The target was the pentacotripeptide-repeat region of a PRORP domain-containing protein from the BOP clade.

Target sequence: MKRTEEALGVLLHRMPDDLPNAISYSVILKSFCDSGRSQLALDLLQMMAKKGADHSPDVVAYNMVIDGFFKEGEVSKACDLFHEMIQQGVVPTVVTYNSVIDALCKARAMDKAEVVLRSMVHNGVHPNTVTYNSLIQGLWDS

Starting binder sequence: SPSPAQAARRRRLLQELSSFIDEFDELRRQLRAARAAGDDEGARRTTRALLDVVYEINRVIAELLA

Predicted complex (target, then binder):
Amino acid sequence: MKRTEEALGVLLHRMPDDLPNAISYSVILKSFCDSGRSQLALDLLQMMAKKGADHSPDVVAYNMVIDGFFKEGEVSKACDLFHEMIQQGVVPTVVTYNSVIDALCKARAMDKAEVVLRSMVHNGVHPNTVTYNSLIQGLWDS
Amino acid sequence: SPSPAQAARRRRLLQELSSFIDEFDELRRQLRAARAAGDDEGARRTTRALLDVVYEINRVIAELLA
């Protein structure tokens, strides 16, 4: 009982005037990713996708879990999820592509970074200075 | 790889979590409607239900992270 009230206090700090407005799939996904549990976040994200359009993950949700996998060194899982978001009809932004390319370059996966760059161009998303700076830095460091 | 029992437990907890999140969203809509209508008793009842759902969400998250 005391531990139950303490757990509620974590999410309900400053109750009753400030009802938690922040409990959402995004908050929980972020909690799992920040805890190094991006596989849990992926499992939840895939349940969201199965529920349909009203619960479908957006670009922000996919980016969060992709970034979580990169931080955990799970490059292949991050790449698989990036391609899954495209297959699900969630269009990556310039920011999404740049983040994935930068992470791949830092992981010394330059061949995968080039594949992502080609996908970027093919899907009509124009590379910018950030895109090319990440690629140049990756080539310089290799 | 998680064992079959560990995988089943994780799926059950994630299903519970998803259901509680959906209930939280519904209760938030009901609270806004009660306040807009001046229904003070409805707002108090809905607030109590929201607190119960937050407790369940916290419990499920703790079990998932354990």
């Amino acid at each position: 009982m005391k531990r139950t009230e303490e757990a509620l206090g974590v999410l309900l700090h400053r109750m009753p005037d400030d009802l938690p407005n922040a409990i959402s799939y995004s908050v929980i996904l972020k909690s799992f990713c920040d805890s190094g549990r991006s596989q849990l976040a992926l499992d939840l994200l895939q349940m969201m996708a199965k529920k349909g359009a009203d619960h479908s993950p957006d670009v922000v949700a996919y980016n969060m879990v992709i970034d979580g996998f990169f931080k955990e060194g799970e490059v292949s899982k991050a790449c698989d999820l990036f391609h899954e978001m495209i297959q699900q009809g969630v269009v990556p932004t310039v920011v999404t592509y740049n983040s994935v390319i930068d992470a791949l370059c830092k992981a010394r996966a330059m061949d995968k970074a080039e594949v992502v760059l080609r996908s970027m161009v093919h899907n009509g998303v124009h590379p910018n200075t950030v895109t090319y700076n990440s690629l140049i830095q990756g080539l310089w460091d290799s | 790889s998680p064992s079959p029992a560990q995988a089943a437990r994780r799926r059950r907890l994630l299903q519970e979590l998803s259901s509680f999140i959906d209930e939280f969203d519904e209760l938030r809509r009901q609270l806004r409607a009660a306040r807009a209508a001046g229904d003070d008793e409805g707002a108090r009842r809905t607030t109590r239900a929201l607190l119960d759902v937050v407790y369940e969400i916290n419990r499920v998250i703790a079990e998932l992270l354990a």

All structures and binding outcomes were predicted by computation, and none was measured.

## Design 1: I61V

Binder Ile61, in helix 2, packed against target Ile28 and Phe32. After I61V, the modelled complex remained about as stable as before. Valine only grazed these residues, suggesting some tolerance for a smaller side chain. The starting binder remained the parent sequence.

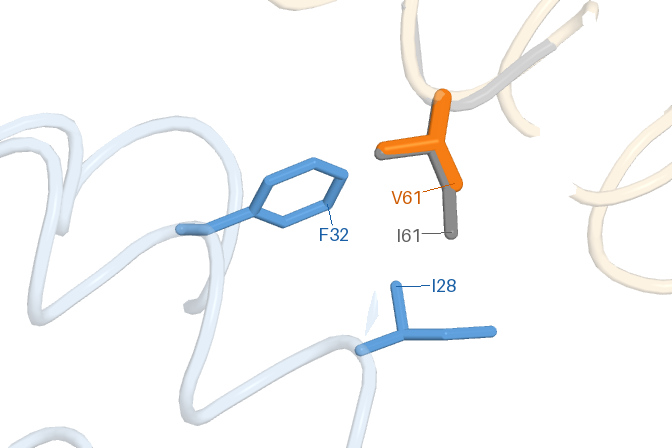
I61V beside target Ile28 and Phe32 (blue), with the old side chain (gray) superposed on the new (orange). Each close-up shows one of several predicted models, with close polar atoms joined by dashes; the description keeps to bonds found in a majority of the models.

## Design 2: R10E/L51Y

Binder Arg10, in helix 1, contacted target Leu40 and formed a salt bridge with Asp43, while binder Leu51, in helix 2, had no persistent contact. The outcome of R10E/L51Y was a large gain in predicted binding, and this design became the parent sequence.

In a shifted pose, Glu10 paired with target Arg37. Tyr51 lay against target Leu19 and Pro20 and hydrogen-bonded to the Asp18 backbone. Tyrosine's ring and hydroxyl plausibly suited this loop, but neither substitution was tested alone.

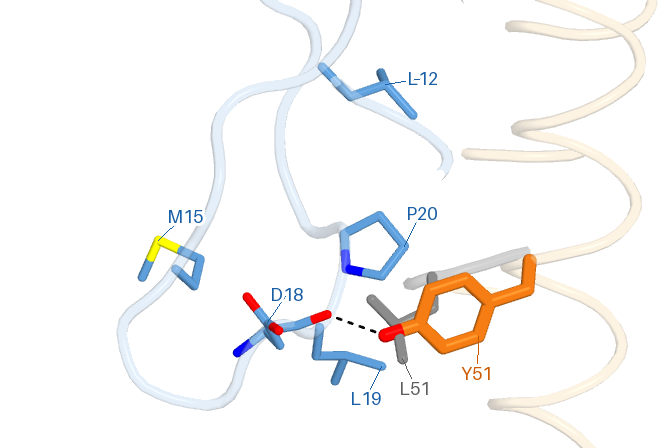
L51Y near target Met15, Asp18, Leu19 and Pro20.

## Design 3: L64I

Binder Leu64, near the end of helix 2, packed against target Phe32 and Leu40 and made a backbone hydrogen bond to Arg37. With L64I, the predicted association deteriorated sharply. The binder moved, and Ile64 retained only the Phe32 contact. Branching closer to the backbone probably fitted this site poorly.

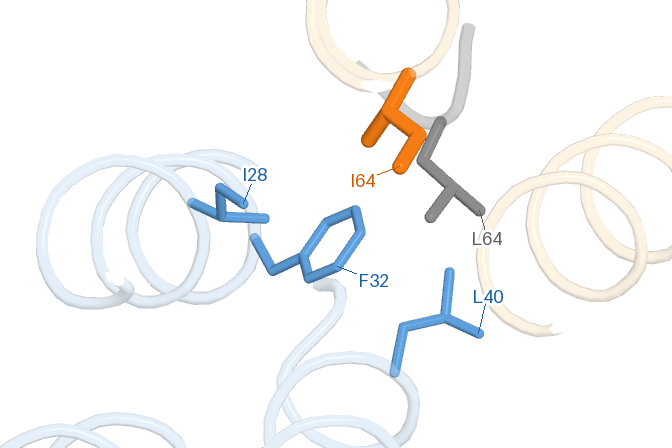
L64I near target Ile28, Phe32 and Leu40.

## Design 4: F24T/V54M

Binder Phe24 rested on target Pro20 and Asn21, and binder Val54 on target Leu12 and Pro20. When F24T/V54M was introduced, predicted binding held steady, and the parent sequence was retained. Thr24 made no lasting contact, while Met54 still touched Pro20. The phenyl ring appeared dispensable, although methionine might have compensated.

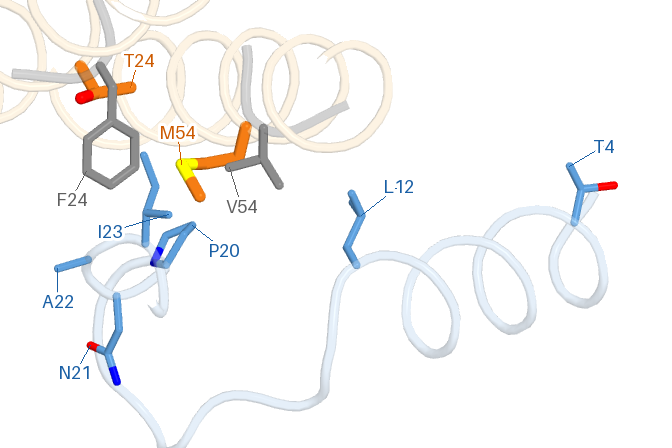
F24T/V54M near target Leu12, Pro20, Asn21 and Ile23.

## Design 5: N58R

Binder Asn58, in helix 2, lay against target Leu11. In simulations, the N58R variant was predicted to bind less favorably than the parent sequence. Arg58 found no stable partner, and the altered pose separated binder Leu14 from target Leu40. A long, charged side chain may have been ill suited to sitting beside a leucine.

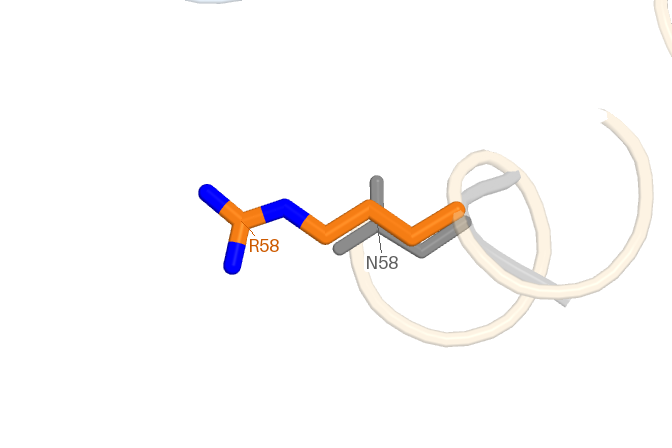
N58R with the earlier binder superposed and no target residue close enough to draw.

## Design 6: L17W

Binder Leu17, in helix 1, only brushed target Leu44. Owing to L17W, the modelled complex weakened severely. No reliable binding arrangement emerged, possibly because the bulky indole could not fit between the binder and target helices.

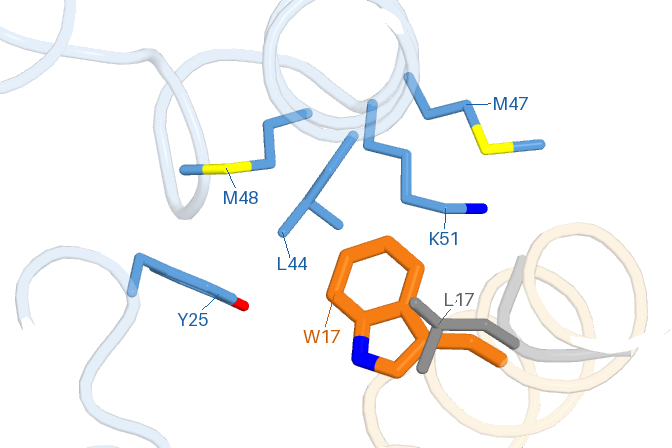
L17W near target Tyr25, Leu44, Met47 and Met48.

## Design 7: I21R

Binder Ile21, in helix 1, nestled among target Ile23, Tyr25, Met47, Lys51 and His55. The outcome of I21R was a large loss of predicted binding. The binder could not be placed with confidence. Arginine probably disrupted nonpolar packing while bringing positive charge close to target Lys51.

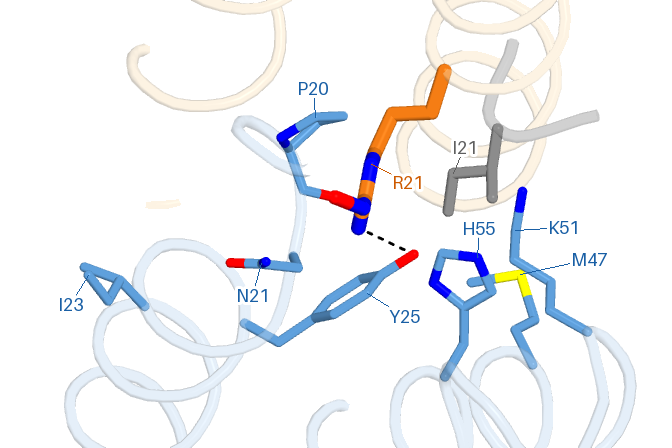
I21R near target Ile23, Tyr25, Met47, Lys51 and His55.

## Design 8: L17Y/R28E

Binder Leu17 lightly touched target Leu44. Binder Arg28 packed against target Asn21, hydrogen-bonded to its backbone and formed a salt bridge with target Asp54. With L17Y/R28E, the predicted association deteriorated markedly.

Tyr17 reached target Tyr25, Ile28, Leu44 and Met48 and hydrogen-bonded to the Ile23 backbone, but the pose changed and binder Leu14 left target Leu40 and Asp43. Glu28 merely contacted target Leu19. Either the added bulk or the charge reversal could have been responsible.

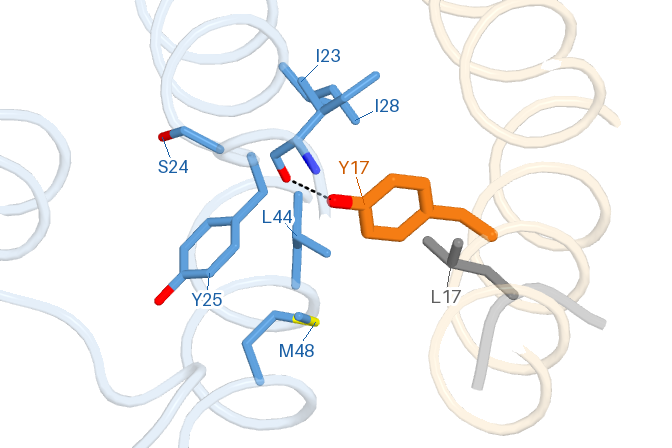
L17Y near target Ile23, Tyr25, Ile28, Leu44 and Met48.

## Design 9: F24E/D25A

Binder Phe24 contacted target Pro20 and Asn21, while binder Asp25 lay against and hydrogen-bonded to target His55. When F24E/D25A was introduced, predicted binding declined. In the shifted complex, Glu24 grazed target Leu19 and Ala25 had no regular partner. Loss of the His55 hydrogen bond was a plausible cause, though this design alone could not separate the substitutions.

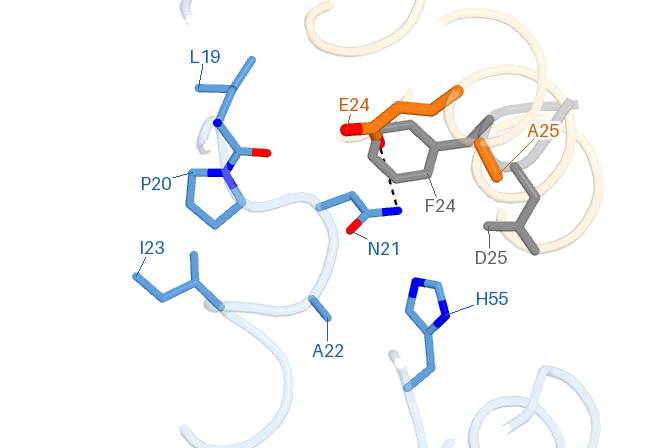
F24E/D25A near target Leu19, Pro20, Asn21 and His55.

## Design 10: L17E/L65P

Binder Leu17 made marginal contact with target Leu44, and binder Leu65 packed against target Ser31 and Phe32. In simulations, the L17E/L65P variant was predicted to bind far less favorably than the parent sequence. No dependable pose was obtained. Glutamate may have put charge against a nonpolar surface, and proline may have distorted the end of helix 2.

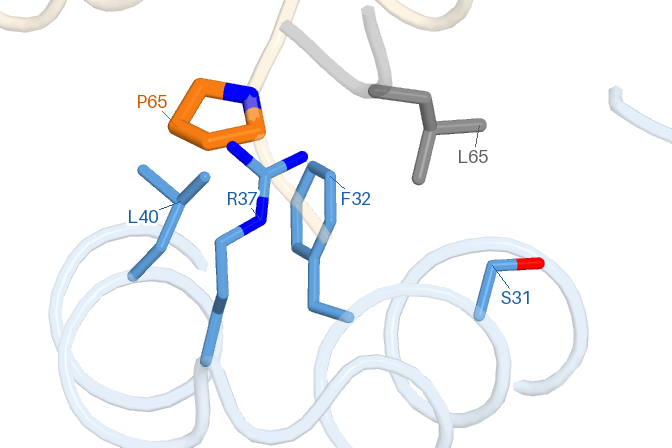
L65P superposed on the earlier pose, near target Ser31, Phe32, Arg37 and Leu40.

## Design 11: I21L/N58R

Binder Ile21 contacted target Ile23, Tyr25, Met47, Lys51 and His55, and binder Asn58 touched target Leu11. Owing to I21L/N58R, the modelled complex weakened. The binder repositioned, with Leu21 against target Tyr25 and Ile28 and Arg58 unpartnered. N58R had already been unfavorable alone, so leucine's contribution was unclear.

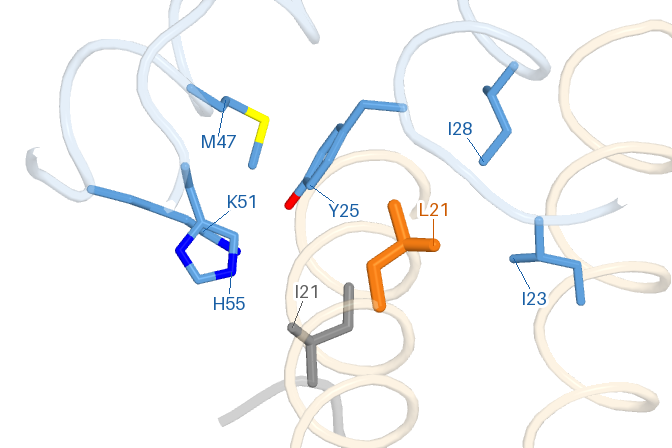
I21L near target Tyr25, Ile28, Met47 and Lys51.

## Design 12: F24E

Binder Phe24, in helix 1, packed against target Pro20 and Asn21. The outcome of F24E was a gain in predicted binding, and it was carried into the parent sequence.

Glu24 had no persistent contact, but the pose shifted, bringing binder Leu14 onto target Leu44 and binder Leu17 onto target Met47. Removing the ring may have let helix 1 seat better, although threonine had brought no gain in design 4. The comparison with design 9 implicated D25A in that design's decline.

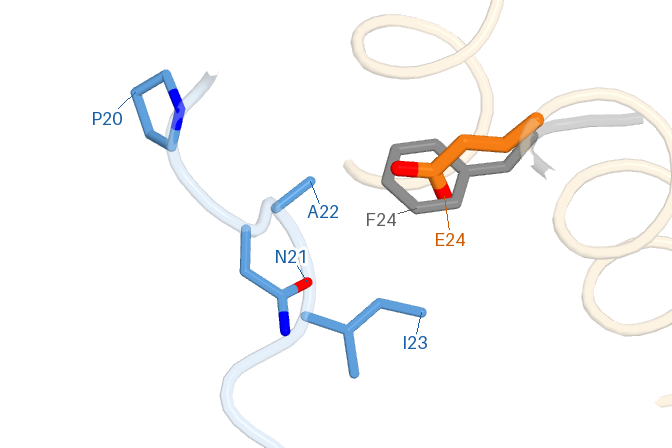
F24E near target Pro20, Asn21, Ala22 and Ile23.

## Design 13: D22E/L31R

Binder Asp22 formed a salt bridge with target Lys51, whereas binder Leu31 had no regular contact. With D22E/L31R, the predicted association seemed to deteriorate. Glu22 kept the bridge and also touched target His55, while Arg31 skimmed target Leu19. The pose moved, and binder Ser18 lost its backbone hydrogen bond to Lys51. The longer acid may have displaced helix 1, but its effect was not isolated.

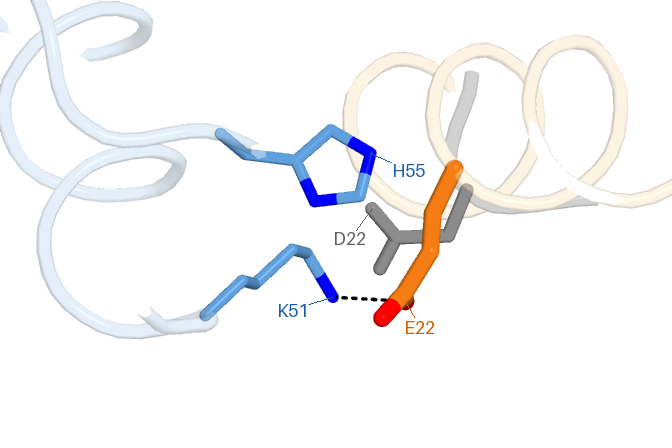
D22E beside target Lys51 and His55, with the earlier binder superposed.

## Design 14: R35M/L64M

Binder Arg35 had no stable contact, while binder Leu64 engaged target Phe32, Leu40 and Arg37. When R35M/L64M was introduced, predicted binding declined steeply. In an altered pose, Met35 grazed target Leu12. Met64 kept Phe32 and the backbone hydrogen bond to Arg37 but, like isoleucine, lost Leu40. This suggested a need for leucine's shape, although R35M may have contributed.

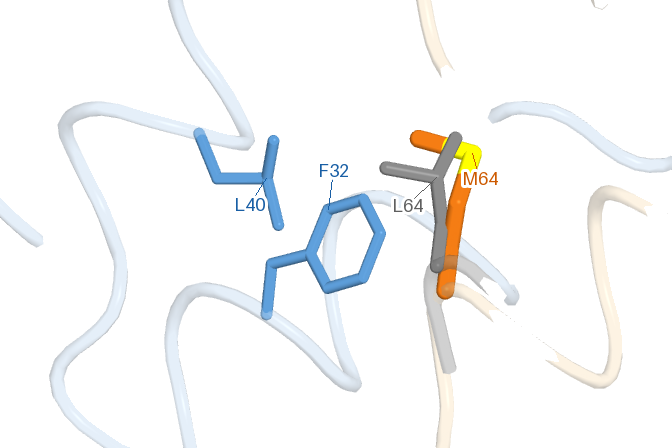
L64M near target Phe32 and Leu40.

## Design 15: I21L

Binder Ile21 now packed against target Ile23, Met47, Lys51 and His55. In simulations, the I21L variant was predicted to bind less favorably than the parent sequence. Leu21 retained only Lys51. Because these side chains are isomers, the site appeared to select for shape as well as hydrophobicity.

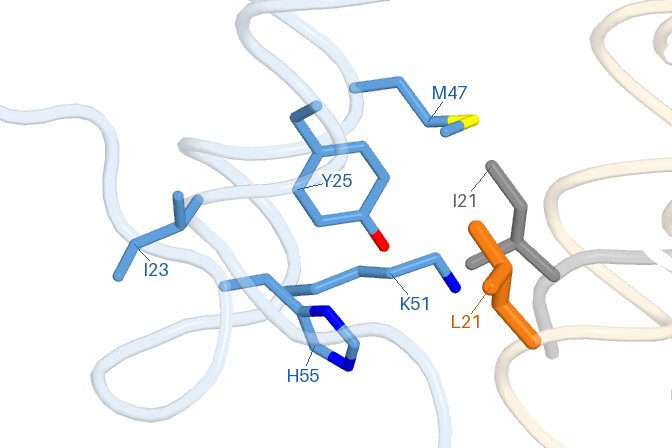
I21L near target Ile23, Met47, Lys51 and His55.

## Design 16: F20Y

Binder Phe20, in helix 1, made no sustained contact with the target. After F20Y, the modelled complex stayed much as before, and the parent sequence was kept. Tyr20 also lay clear of the target, which probably left its hydroxyl little to contribute.

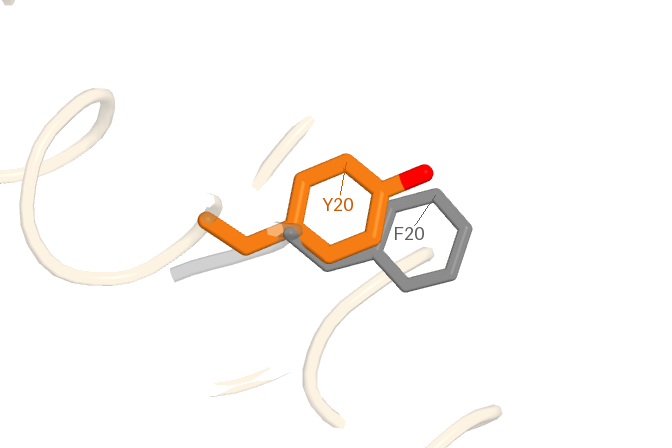
F20Y, with no target residue close enough to draw.

## Design 17: L17V/L65F

Binder Leu17 packed against target Met47, and binder Leu65 against target Phe32. The outcome of L17V/L65F was a large loss of predicted binding. Val17 scarcely reached Met47, whereas Phe65 spread across target Ile28, Ser31 and Phe32. Valine may have been too short or phenylalanine too bulky, and the broader contact did not rescue the design.

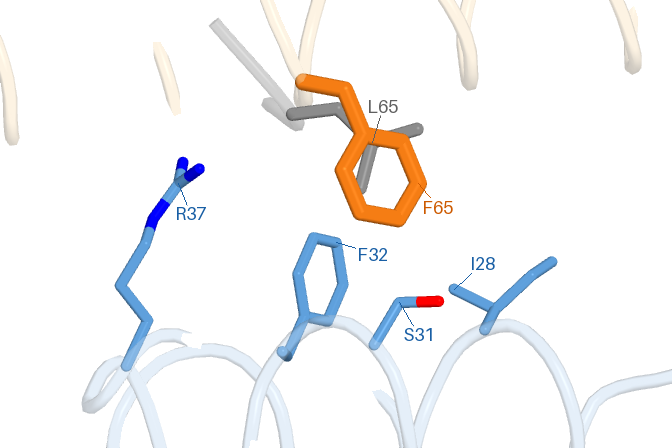
L65F near target Ile28, Ser31, Phe32 and Arg37.

## Design 18: S19D/V54Q

Neither binder Ser19, in helix 1, nor binder Val54, in helix 2, consistently touched the target at this stage. With S19D/V54Q, the predicted association seemed to improve, and both substitutions entered the parent sequence. Neither new residue made a lasting contact, so the contacts did not explain the gain.

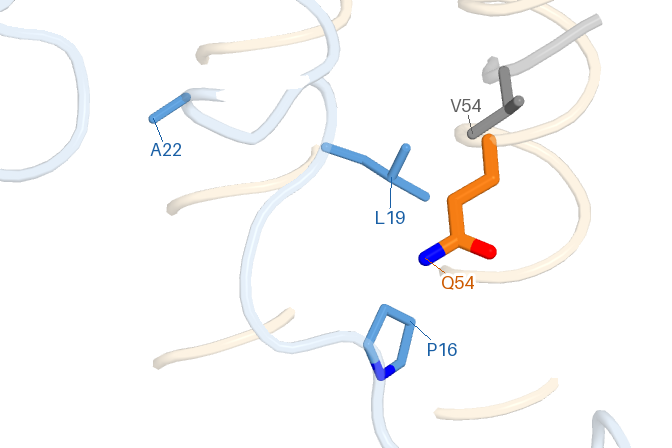
V54Q near target Pro16, Leu19 and Ala22.

## Design 19: D22Y

Binder Asp22 formed a salt bridge with target Lys51. When D22Y was introduced, predicted binding fell sharply. Tyr22 packed against target Lys51 and His55 but could not supply the charge pair. As the pose shifted, binder Ser18 lost its Met47 contact and its backbone hydrogen bond to Lys51. Together with design 13, this suggested a preference for a short acidic side chain.

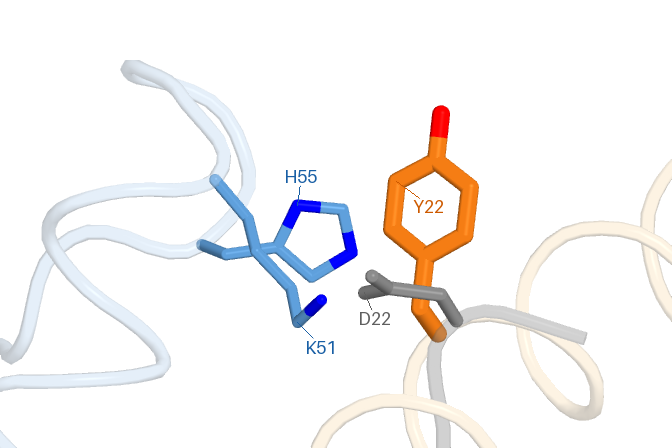
D22Y beside target Lys51 and His55, with the earlier binder superposed.

## Final design and target preferences

Design 18 was the best overall, carrying R10E/S19D/F24E/L51Y/V54Q. It was predicted to bind far better than the starting binder, with a confidently modelled interface.

Final binder sequence: SPSPAQAARERRLLQELSDFIDEEDELRRQLRAARAAGDDEGARRTTRALYDVQYEINRVIAELLA

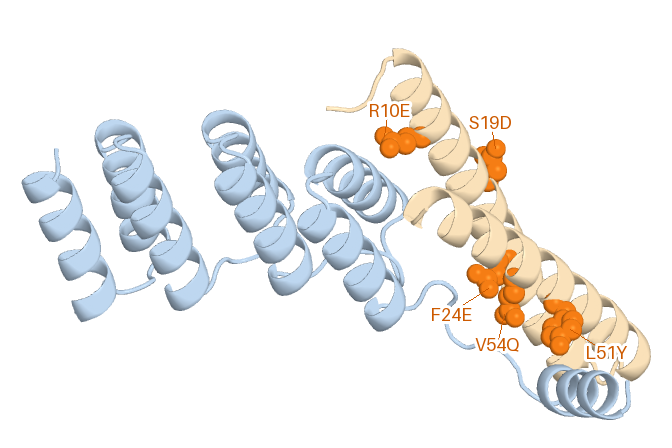
The final complex, with the target in pale blue, the binder in pale orange and the substituted side chains as orange spheres.

The predictions favored aliphatic side chains of particular shapes. On helix 1, binder Leu14 covered target Leu40, Asp43 and Leu44, binder Leu17 met target Met47, and binder Ile21 fitted against target Met47, Lys51 and His55. On helix 2, binder Ile61 contacted target Ile28, with valine tolerated. Binder Leu64 and Leu65 covered target Phe32 and made backbone hydrogen bonds to Arg37, and Leu64 also reached target Leu40.

Around this core, the models favored small polar partners: binder Ser18 and Asp22 for target Lys51, and binder Asp25 for target His55. Binder Arg28 hydrogen-bonded to the backbone of target Pro16 and Asp17. Glutamate was preferred to phenylalanine at binder position 24. Glu10/Tyr51 and Asp19/Gln54 were supported only as pairs, and among these binder residues only Glu10 kept a steady final contact, with target Leu40.

The predictions argued against tryptophan at binder position 17, arginine or leucine at 21, tyrosine at 22, arginine at 58 and isoleucine at 64. Every design that replaced binder Leu17, Ile21, Asp22, Asp25, Arg28, Leu64 or Leu65 fared worse in the models, although Asp25, Arg28 and Leu65 were never changed alone.